Designing a minibinder against a Lachnospiraceae DUF3783 protein

The binder covered a mixed surface on the DUF3783 domain-containing protein from Lachnospiraceae: an exposed strand, loops rich in hydrophobic side chains, and helices bearing several charges. The structures and outcomes described here were all computed, by predicting each complex and assessing its interface, and none was measured.

Target sequence: MGQTVLCFRLSKEKEQAVEIVCRKLGIRQRKVTGGEYNQKLGYLAGIAGFNKEPGASVKGALSGEMLVFSGIDSDGVDAFLAAYKQTGAAPIGLKAVLTPHNVFWSVEQLYQELMKEHVMFQKGF

Starting binder, 80 residues: QTKERFAFIRDDDDDDDYYIYVYYDVPEEDVERILEFMESLGGRERIYFLEFLIQSIANIYELRRKFLARLRRRRRRRRR

Modelled complex:
């Protein structure tokens, strides 16, 4: 199972920072386009058994940026985050790891859940 | 509160604050979906998907362990 970082709606500077980190750490970067936001995360990450859904996203725009780690363990996530910080780029606020639960979700579904959790987490501080 | 939700916070430096959300919901419905999905796969794809499940579950437990350790350190500082 390969290491992949899925990028969603990143600014040019943040996308370049991710590219630098991915090259340094040997992680494959996938820049997911808006037409793919209806697809399952499992398909975009190349997880066995997931096929491309027919059609393209018509209404599934994301309102913000997101990053998804696939096939990367906790030490790898730590290494990615430390290297990303060293680039000097601004933090990417919404990050997730691919799980047995969200592997079946569309990009849009994951984004909505991360936004809910992000808002709740900020209120809890 | 009954759901395991993970956010990673670096507790010593606000500039380094970040959130990695690992959402783990009530497992019964998700287990059924996983089993149905696996039944739809051919033998080779089923083996590869099982490898994903094993690796991602192990990763979730390790991330949870790290998160709880960070939360415990953060709570000691805040509650004093």
């Amino acid at each position: 199972m390969g290491q992949t970082v899925l990028c969603f709606r990143l600014s040019k500077e943040k996308e370049q920072a991710v590219e630098i980190v991915c090259r340094k750490l040997g992680i494959r970067q996938r820049k997911v386009t808006g037409g793919e936001y209806n697809q399952k995360l499992g398909y975009l990450a190349g997880i066995a058994g997931f096929n491309k859904e027919p059609g393209a996203s018509v209404k599934g725009a994301l309102s913000g940026e997101m990053l998804v780690f696939s096939g990367i363990d906790s030490d790898g996530v730590d290494a990615f985050l430390a290297a990303y910080k060293q680039t000097g780029a601004a933090p990417i606020g919404l990050k997730a790891v691919l799980t047995p639960h969200n592997v079946f979700w569309s990009v849009e579904q994951l984004y909505q859940e991360l936004m809910k959790e992000h808002v709740m987490f900020q209120k809890g501080f | 509160q009954t759901k395991e939700r993970f956010a990673f916070i670096r507790d010593d430096d606000d500039d380094d604050d970040y959130y990695i959300y690992v959402y783990y919901d009530v497992p019964e419905e998700d287990v059924e979906r996983i089993l149905e999905f696996m039944e739809s796969l051919g033998g080779r794809e089923r083996i590869y998907f099982l490898e994903f499940l094993i690796q991602s579950i192990a990763n979730i437990y390790e991330l949870r362990r790290k998160f709880l350790a960070r939360l415990r350190r953060r709570r000691r500082r805040r509650r004093r």

The binder met this surface with two strands, two helices and their connecting loops. Each candidate was made from the best design so far, the parent, and compared with it. All substitutions were in the binder.

The first candidate had histidine in place of Arg5, serine in place of Asp15 and glutamine in place of Tyr21. Arg5 had formed a salt bridge with target Glu117, and Asp15 had no stable partner. Tyr21, on the second strand, had paired its backbone with target Lys95 and rested against target Leu114, Glu117 and His118. Computed binding was essentially unchanged, and the parent stayed. His5 only grazed the target and Gln21 kept no lasting contact, so the contacts do not explain this tolerance.

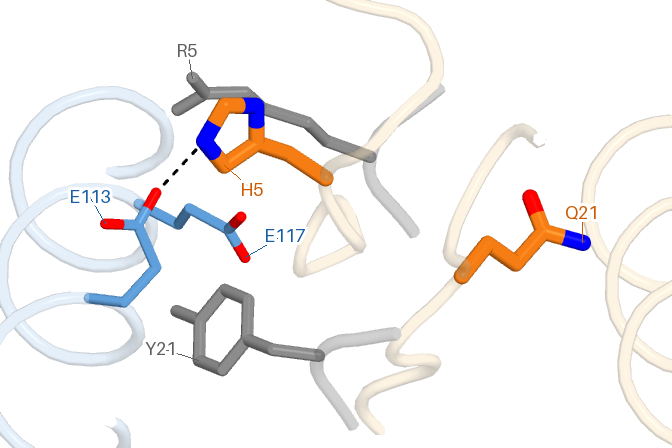
Glutamine in place of Tyr21 and histidine in place of Arg5, with the old binder overlaid on the new pose, old side chains gray, new ones orange, and target Glu113 and Glu117 blue. In every panel, a dashed line is a polar contact in that particular model; the text counts only contacts that most of the models share.

Next came serine in place of both Glu45 and Glu62, and valine in place of Arg78, all on the second helix. Glu45 had brushed target Ala48 and Gly49, Glu62 had leaned on target Ser74, and Arg78 had been free. Predicted affinity held level, and nothing was kept. Ser62 hydrogen-bonded to target Ser74, perhaps an even trade for the lost packing.

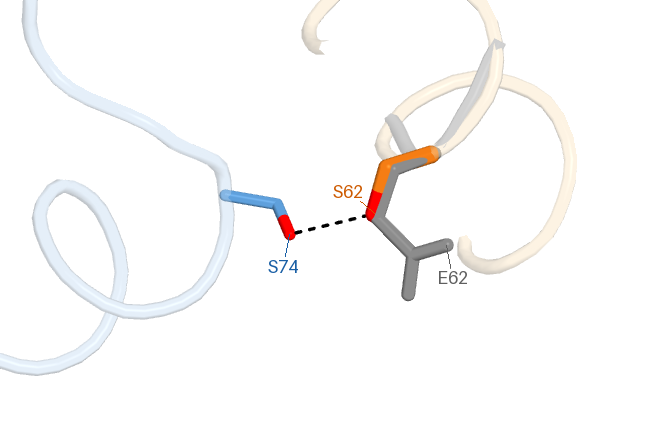
Serine in place of Glu62, beside target Ser74.

Proline in place of Tyr18 altered a loop residue that had touched target Leu81. The model found binding about as likely as before, so the parent remained. The binder shifted, Pro18 found no partner, and binder Ile20 left target Lys95, suggesting that these contacts contributed little in the starting pose.

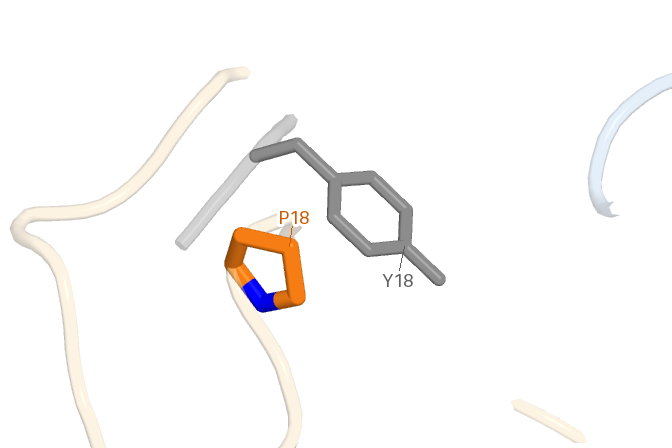
Proline in place of Tyr18, with the old binder overlaid on the new pose.

Another candidate combined arginine in place of Glu4, proline in place of Tyr19 and tryptophan in place of Phe52. Glu4 had been free, and Tyr19 had touched target His118 and Phe121. Phe52, on the second helix, had sat among target Met1, Ile47, Leu98, Thr99 and Val103. Computed binding went up, and this became the parent. Trp52 kept those neighbours and added target Pro100, Pro19 retained target Phe121, and Arg4 stayed free. Binder Phe8, Arg10 and Tyr18 also gained contacts. The larger indole may have filled the hydrophobic patch better, though its effect was not isolated.

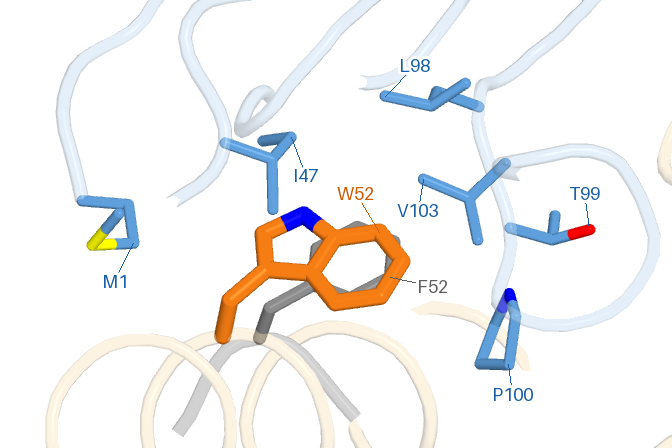
Tryptophan in place of Phe52, among target Met1, Ile47, Leu98, Thr99, Pro100 and Val103.

Leucine in place of Asp17 came with phenylalanine in place of Tyr21 and proline in place of Val22. In this parent, Asp17 had formed a salt bridge with target Lys95, Tyr21 had paired with the backbone of target Lys95 and Val97, and Val22 had touched that same valine. Predicted affinity was lower, and the candidate was dropped. All three positions disengaged as the binder moved, and binder Ile9 took over the pairing with target Lys95. Proline, which lacks an amide hydrogen and fits strands poorly, plausibly disturbed the second strand.

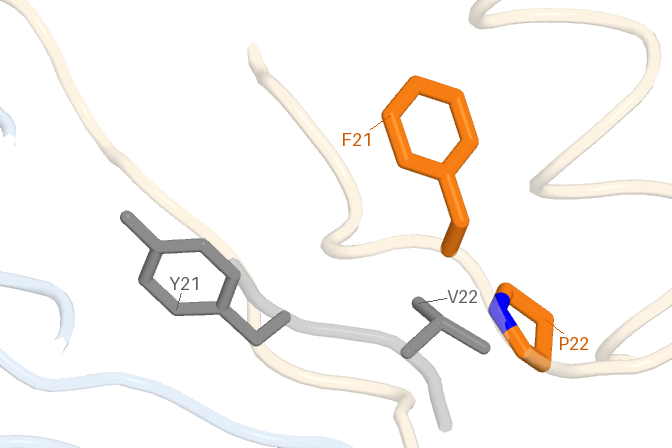
Phenylalanine in place of Tyr21 and proline in place of Val22, with the old binder overlaid on the new pose.

The following candidate carried alanine in place of Phe8, proline in place of Ile34 and leucine in place of Ile57. The old residues had touched target Val77, Phe104 and, faintly, Pro100, respectively. The result was a predicted loss, leaving the parent in place. Pro34 still reached target Phe104, and both it and Leu57 met target Pro100, but Ala8 gave up target Val77. Strain from a proline within the first helix may have outweighed the added packing.

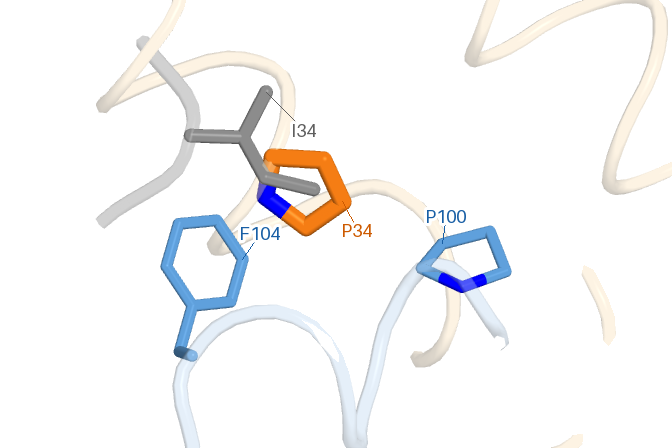
Proline in place of Ile34, beside target Pro100 and Phe104.

Valine in place of Phe8 was tried with tyrosine in place of Asp30 and lysine in place of Arg70. Phe8 had rested on target Val77, Asp30 had hydrogen-bonded to target His101, and Arg70 had paired with target Asp78. Computed binding scarcely moved, and the parent stood. Tyr30 lay against target His101 and hydrogen-bonded to target Trp105, possibly offsetting the contacts that Val8 and Lys70 no longer made.

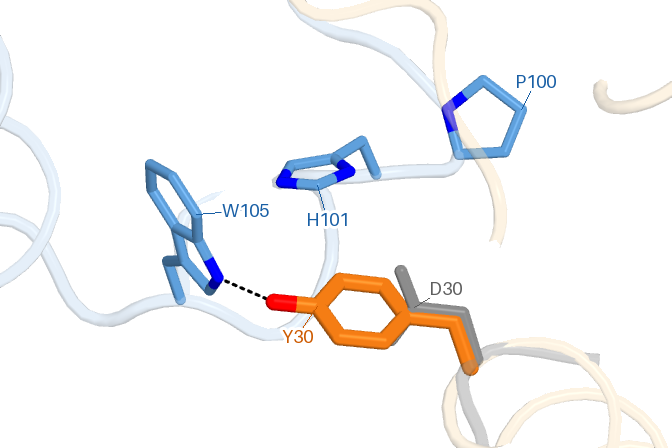
Tyrosine in place of Asp30, near target Pro100, His101 and Trp105.

Then came proline in place of Ile20, leucine in place of Tyr23, glycine in place of Val26 and histidine in place of Phe49. Ile20 had nestled among target Phe69, Leu81, Lys95 and Ala96. Tyr23 had made a backbone hydrogen bond to target Thr99 and touched target His101, Trp105 and Leu114. Val26 had skimmed target His101, and Phe49 had covered target Ile47 and Phe50. By the model, this candidate was less likely to bind, and it was set aside. In a shifted pose, Pro20 kept only target Leu81, Leu23 moved to target Val97, and His49 bonded to the backbone of target Ala48. A distorted strand and reduced hydrophobic burial were both plausible causes.

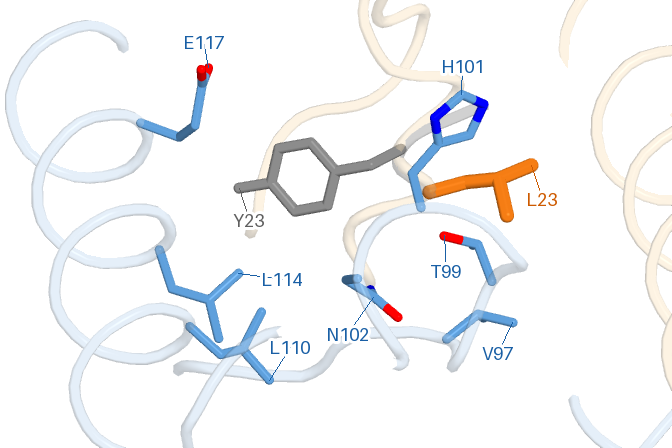
Leucine in place of Tyr23, with target residues including Val97, Thr99, His101 and Leu114.

Lysine in place of Tyr18 accompanied histidine in place of Asp25 and serine in place of Asn59. Tyr18 had touched target Pro91, Gly93, His118 and Phe121, with a backbone hydrogen bond to target Lys95. Asp25 had a backbone hydrogen bond to target His101, and Asn59 had bonded to the backbone of target Ile72 and Ser74. Computed binding went down, so none was retained. His25 preserved its bond, but Lys18 touched only target Pro91, Ile92 and Gly93, and Ser59 hardly reached the surface. The cost probably arose at binder position 18, 59 or both.

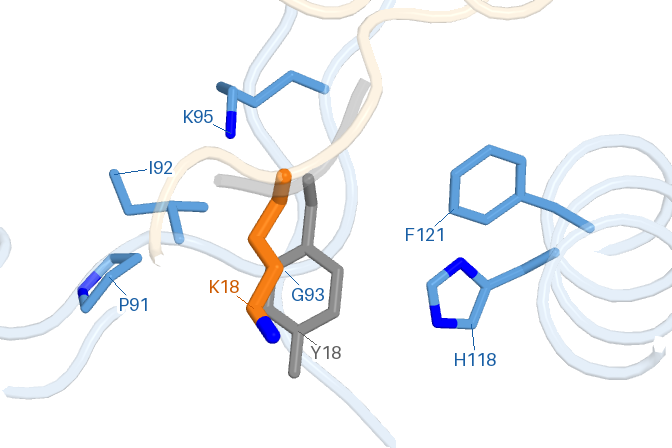
Lysine in place of Tyr18, with target Pro91, Ile92, Gly93, Lys95, His118 and Phe121.

The next candidate had glutamine in place of Tyr23, alanine in place of Asp30, threonine in place of Ser56 and valine in place of Glu62. Tyr23 had lain against target His101, Trp105 and Leu114, and Asp30 had bonded to that histidine. Ser56 had touched target Pro100, and Glu62 had grazed target Ser74. There was no clear predicted gain or loss, and the parent was kept. Gln23 held the backbone bond to target Thr99 but packed only against target Trp105. New packing by Ala30, Thr56 and Val62 may have compensated.

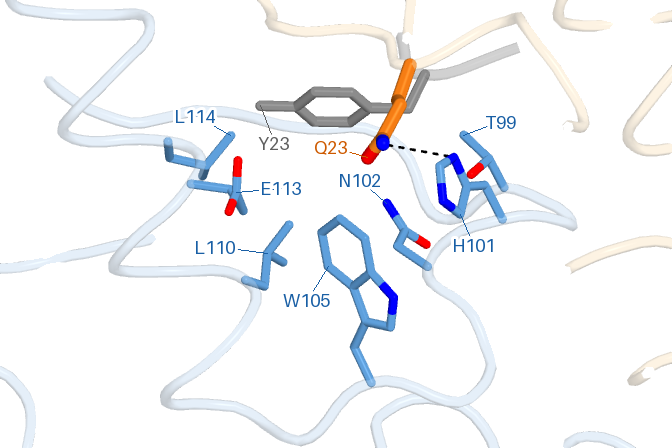
Glutamine in place of Tyr23, with target residues including Thr99, His101, Trp105 and Leu114.

Tyrosine in place of Phe8 added a hydroxyl to the first-strand ring that had rested on target Val77. Predicted affinity was higher, making this the new parent. Tyr8 hydrogen-bonded to target Asp78, binder Arg10 settled against the same aspartate, and binder Asp13 gained a salt bridge with target Lys85. This lone substitution earned the credit, probably because it offered a hydrogen-bond donor to the nearby carboxylate.

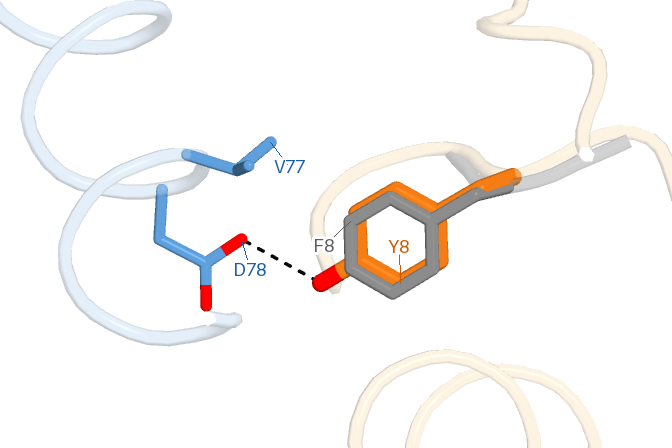
Tyrosine in place of Phe8, beside target Val77 and Asp78.

Proline in place of Lys3 was combined with glutamate in place of Arg5 and arginine in place of Glu51. Lys3 and Arg5 had formed salt bridges with target Glu113 and Glu117, respectively, and Glu51 had touched target Met1. Computed binding stayed about level, and the parent carried on. Pro3 and Arg51 had no stable partners, while Glu5 sat against the like charge of target Glu117. Those salt bridges apparently mattered little, as is common for ion pairs exposed to water.

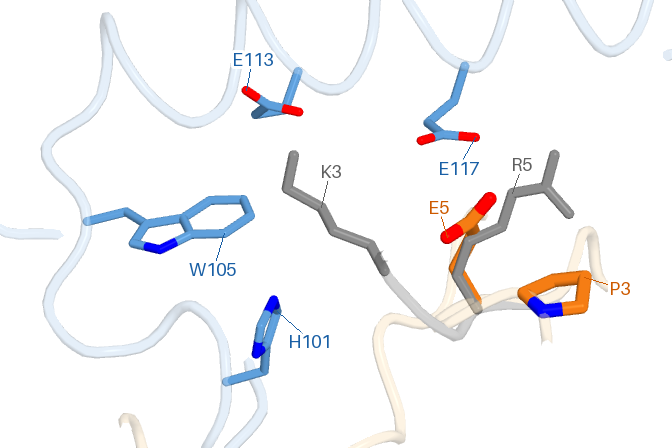
Glutamate in place of Arg5 and proline in place of Lys3, with target His101, Trp105, Glu113 and Glu117.

Glutamate in place of Arg5 appeared again, now with arginine in place of Asp25 and asparagine in place of Ser56. Arg5 had paired with target Glu117, Asp25 had its backbone bond to target His101, and Ser56 had brushed target Pro100. This brought a predicted loss and was discarded. Glu5 disengaged, Arg25 lost the backbone bond, and Asn56 bonded to the backbone of target Leu98, while binder Trp52 came away from target Thr99 and Pro100. Since Glu5 had been tolerated before, disturbance along this target loop seemed the likelier cause.

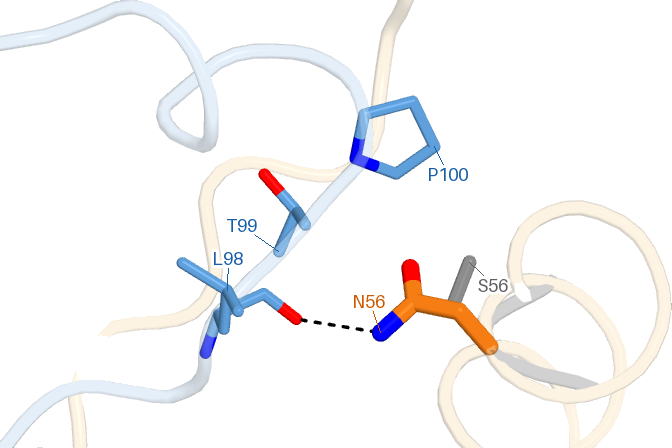
Asparagine in place of Ser56, near target Leu98, Thr99 and Pro100.

Aspartate in place of both Ile20 and Tyr21 came with isoleucine in place of Glu45. Ile20 had occupied the patch around target Phe69 and Leu81, Tyr21 had paired with the target strand, and Glu45 had skimmed target Ala48 and Gly49. Computed binding fell sharply, and the parent stayed. Neither aspartate held the target, and the binder shifted, although Ile45 did settle on target Ala48. Adjacent carboxylates were probably too costly to bury on this largely nonpolar surface.

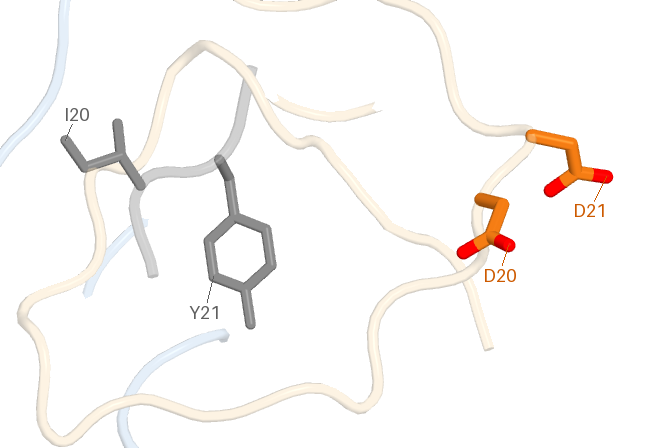
Aspartate in place of both Ile20 and Tyr21, with the old binder overlaid on the new pose.

Tyrosine in place of Lys66 changed a second-helix residue that had hydrogen-bonded to target Ser74 and formed salt bridges with target Asp75 and Asp78. The model judged this candidate less likely to bind, and the lysine was retained. Tyr66 made no lasting contact, presumably because a neutral ring could not replace a flexible positive side chain at this acidic patch.

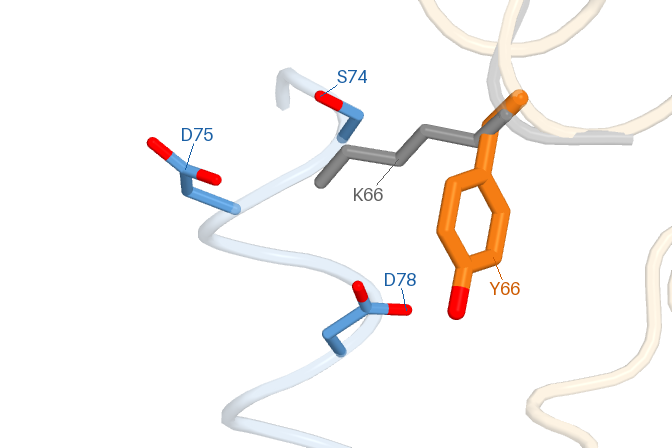
Tyrosine in place of Lys66, with target Ser74, Asp75 and Asp78.

Another candidate brought glutamate in place of Asp17, proline in place of Tyr18, leucine in place of Val26 and arginine in place of Asn59. Asp17 had paired with target Lys95, and Tyr18 had made a backbone bond to that lysine while touching target Pro91 and Gly93. Val26 had grazed target Pro100, and Asn59 had bonded to target Ile72 and touched target Asp73. Predicted affinity rose, and all four passed into a new parent. Glu17 paired with target Lys85, Pro18 preserved the tyrosine's contacts, Leu26 rested on target Pro100, and Arg59 lay along target Gly71, Ile72 and Asp73. The longer side chains may have reached the surface better, but no single substitution could be credited.

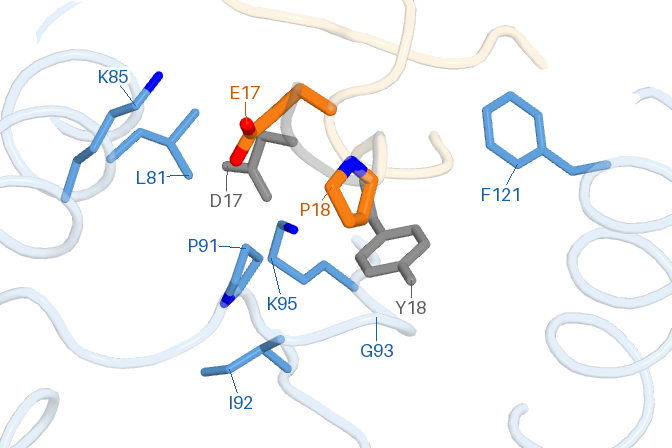
Proline in place of Tyr18 and glutamate in place of Asp17, with target residues including Lys85, Pro91, Gly93 and Lys95.

Aspartate in place of Glu62 shortened a side chain that had hydrogen-bonded to target Ser74 near the like charge of target Asp73. Computed binding was much the same, and the substitution was not adopted. Asp62 added a bond to that serine's backbone, but the likely repulsion remained, perhaps limiting any benefit.

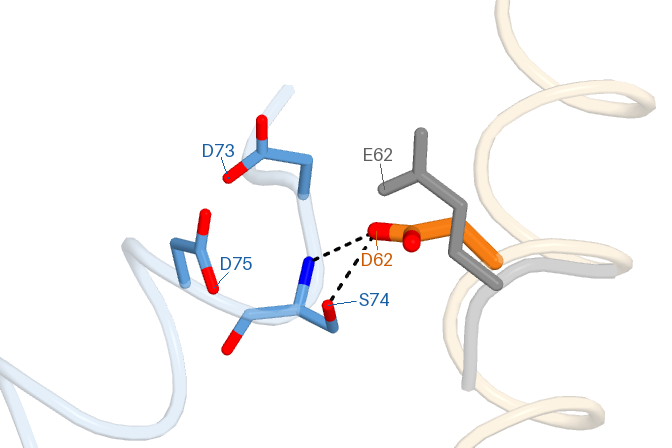
Aspartate in place of Glu62, beside target Asp73, Ser74 and Asp75.

Proline in place of Arg10 was joined by asparagine in place of Asp16, leucine in place of Ile57 and glutamine in place of Glu62. Arg10 had lain across target Asp78, Leu81 and Ala82, and Asp16 had been free. Ile57 had brushed target Pro100, and Glu62 had bonded to target Ser74. Predicted affinity barely differed, so the parent remained. Pro10 kept only target Leu81, Asn16 stayed free, Leu57 met target Pro100, and Gln62 lost the hydrogen bond. Removing like charges near target Lys85 and Asp73 may have balanced the lost contacts.

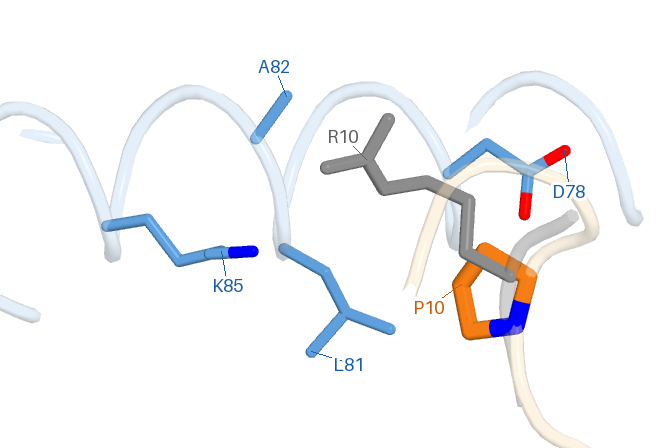
Proline in place of Arg10, with target Asp78, Leu81, Ala82 and Lys85.

Tryptophan in place of Asp13 was tried with methionine in place of Val22 and isoleucine in place of Phe37. Asp13 had paired with target Lys85, Val22 had touched target Val97, and Phe37 had covered target Gly49, Phe50 and Phe104. The predicted loss was large, and the candidate was dropped. Trp13 moved to target Phe121, Met22 stayed on target Val97, and Ile37 no longer reached target Gly49. Binder Tyr21 also lost its backbone pairing with target Val97. A loosened strand and poorer helix packing could both have contributed.

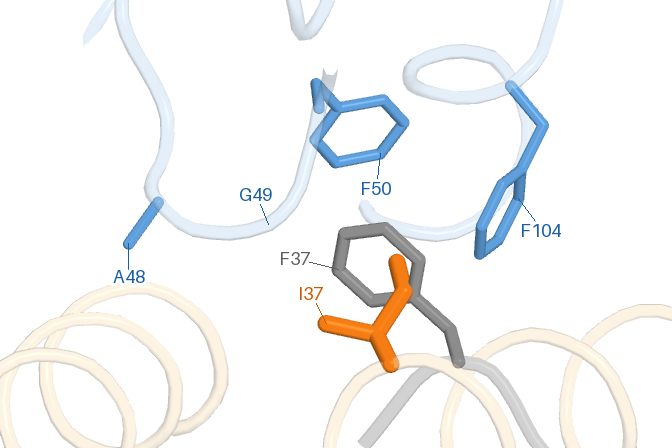
Isoleucine in place of Phe37, near target Ala48, Gly49, Phe50 and Phe104.

The best design overall was the parent carrying Arg4, Tyr8, Glu17, Pro18, Pro19, Leu26, Trp52 and Arg59. Its computed binding was far above that of the starting design, and its interface was predicted with confidence.

Final sequence: QTKRRFAYIRDDDDDDEPPIYVYYDLPEEDVERILEFMESLGGRERIYFLEWLIQSIARIYELRRKFLARLRRRRRRRRR

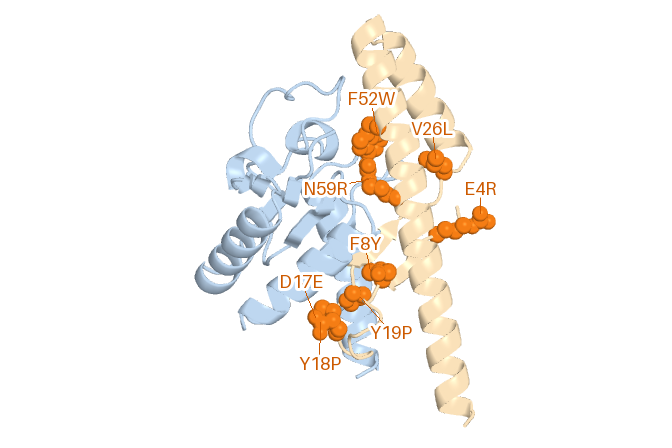
The whole final complex, with the target pale blue, the binder pale orange and side chains that differ from the start as orange spheres.

The predictions favored a binder strand paired with the backbone of target Lys95 and Val97, with hydrophobic or aromatic side chains from binder Ile20 through Tyr23. They also favored large nonpolar residues over the target loops: Trp52 between target Ile47 and Pro100, Phe37 and Phe49 around target Phe50, and Leu26 on target Pro100. Most of these preferences were inferred from grouped substitutions. The cleanest evidence lay around target Asp75 and Asp78, where the model preferred a hydrogen-bonding tyrosine at binder position 8 and a positive lysine at 66.

The salt bridges from binder positions 3, 5 and 70 appeared dispensable, position 62 accepted varied side chains, and proline was accommodated in the loop at 18 and 19. The predictions argued against proline within the second strand or first helix, against removing the charge of binder Lys66, and especially against the combinations that put acids at binder positions 20 and 21 or altered Asp13, Val22 and Phe37 together.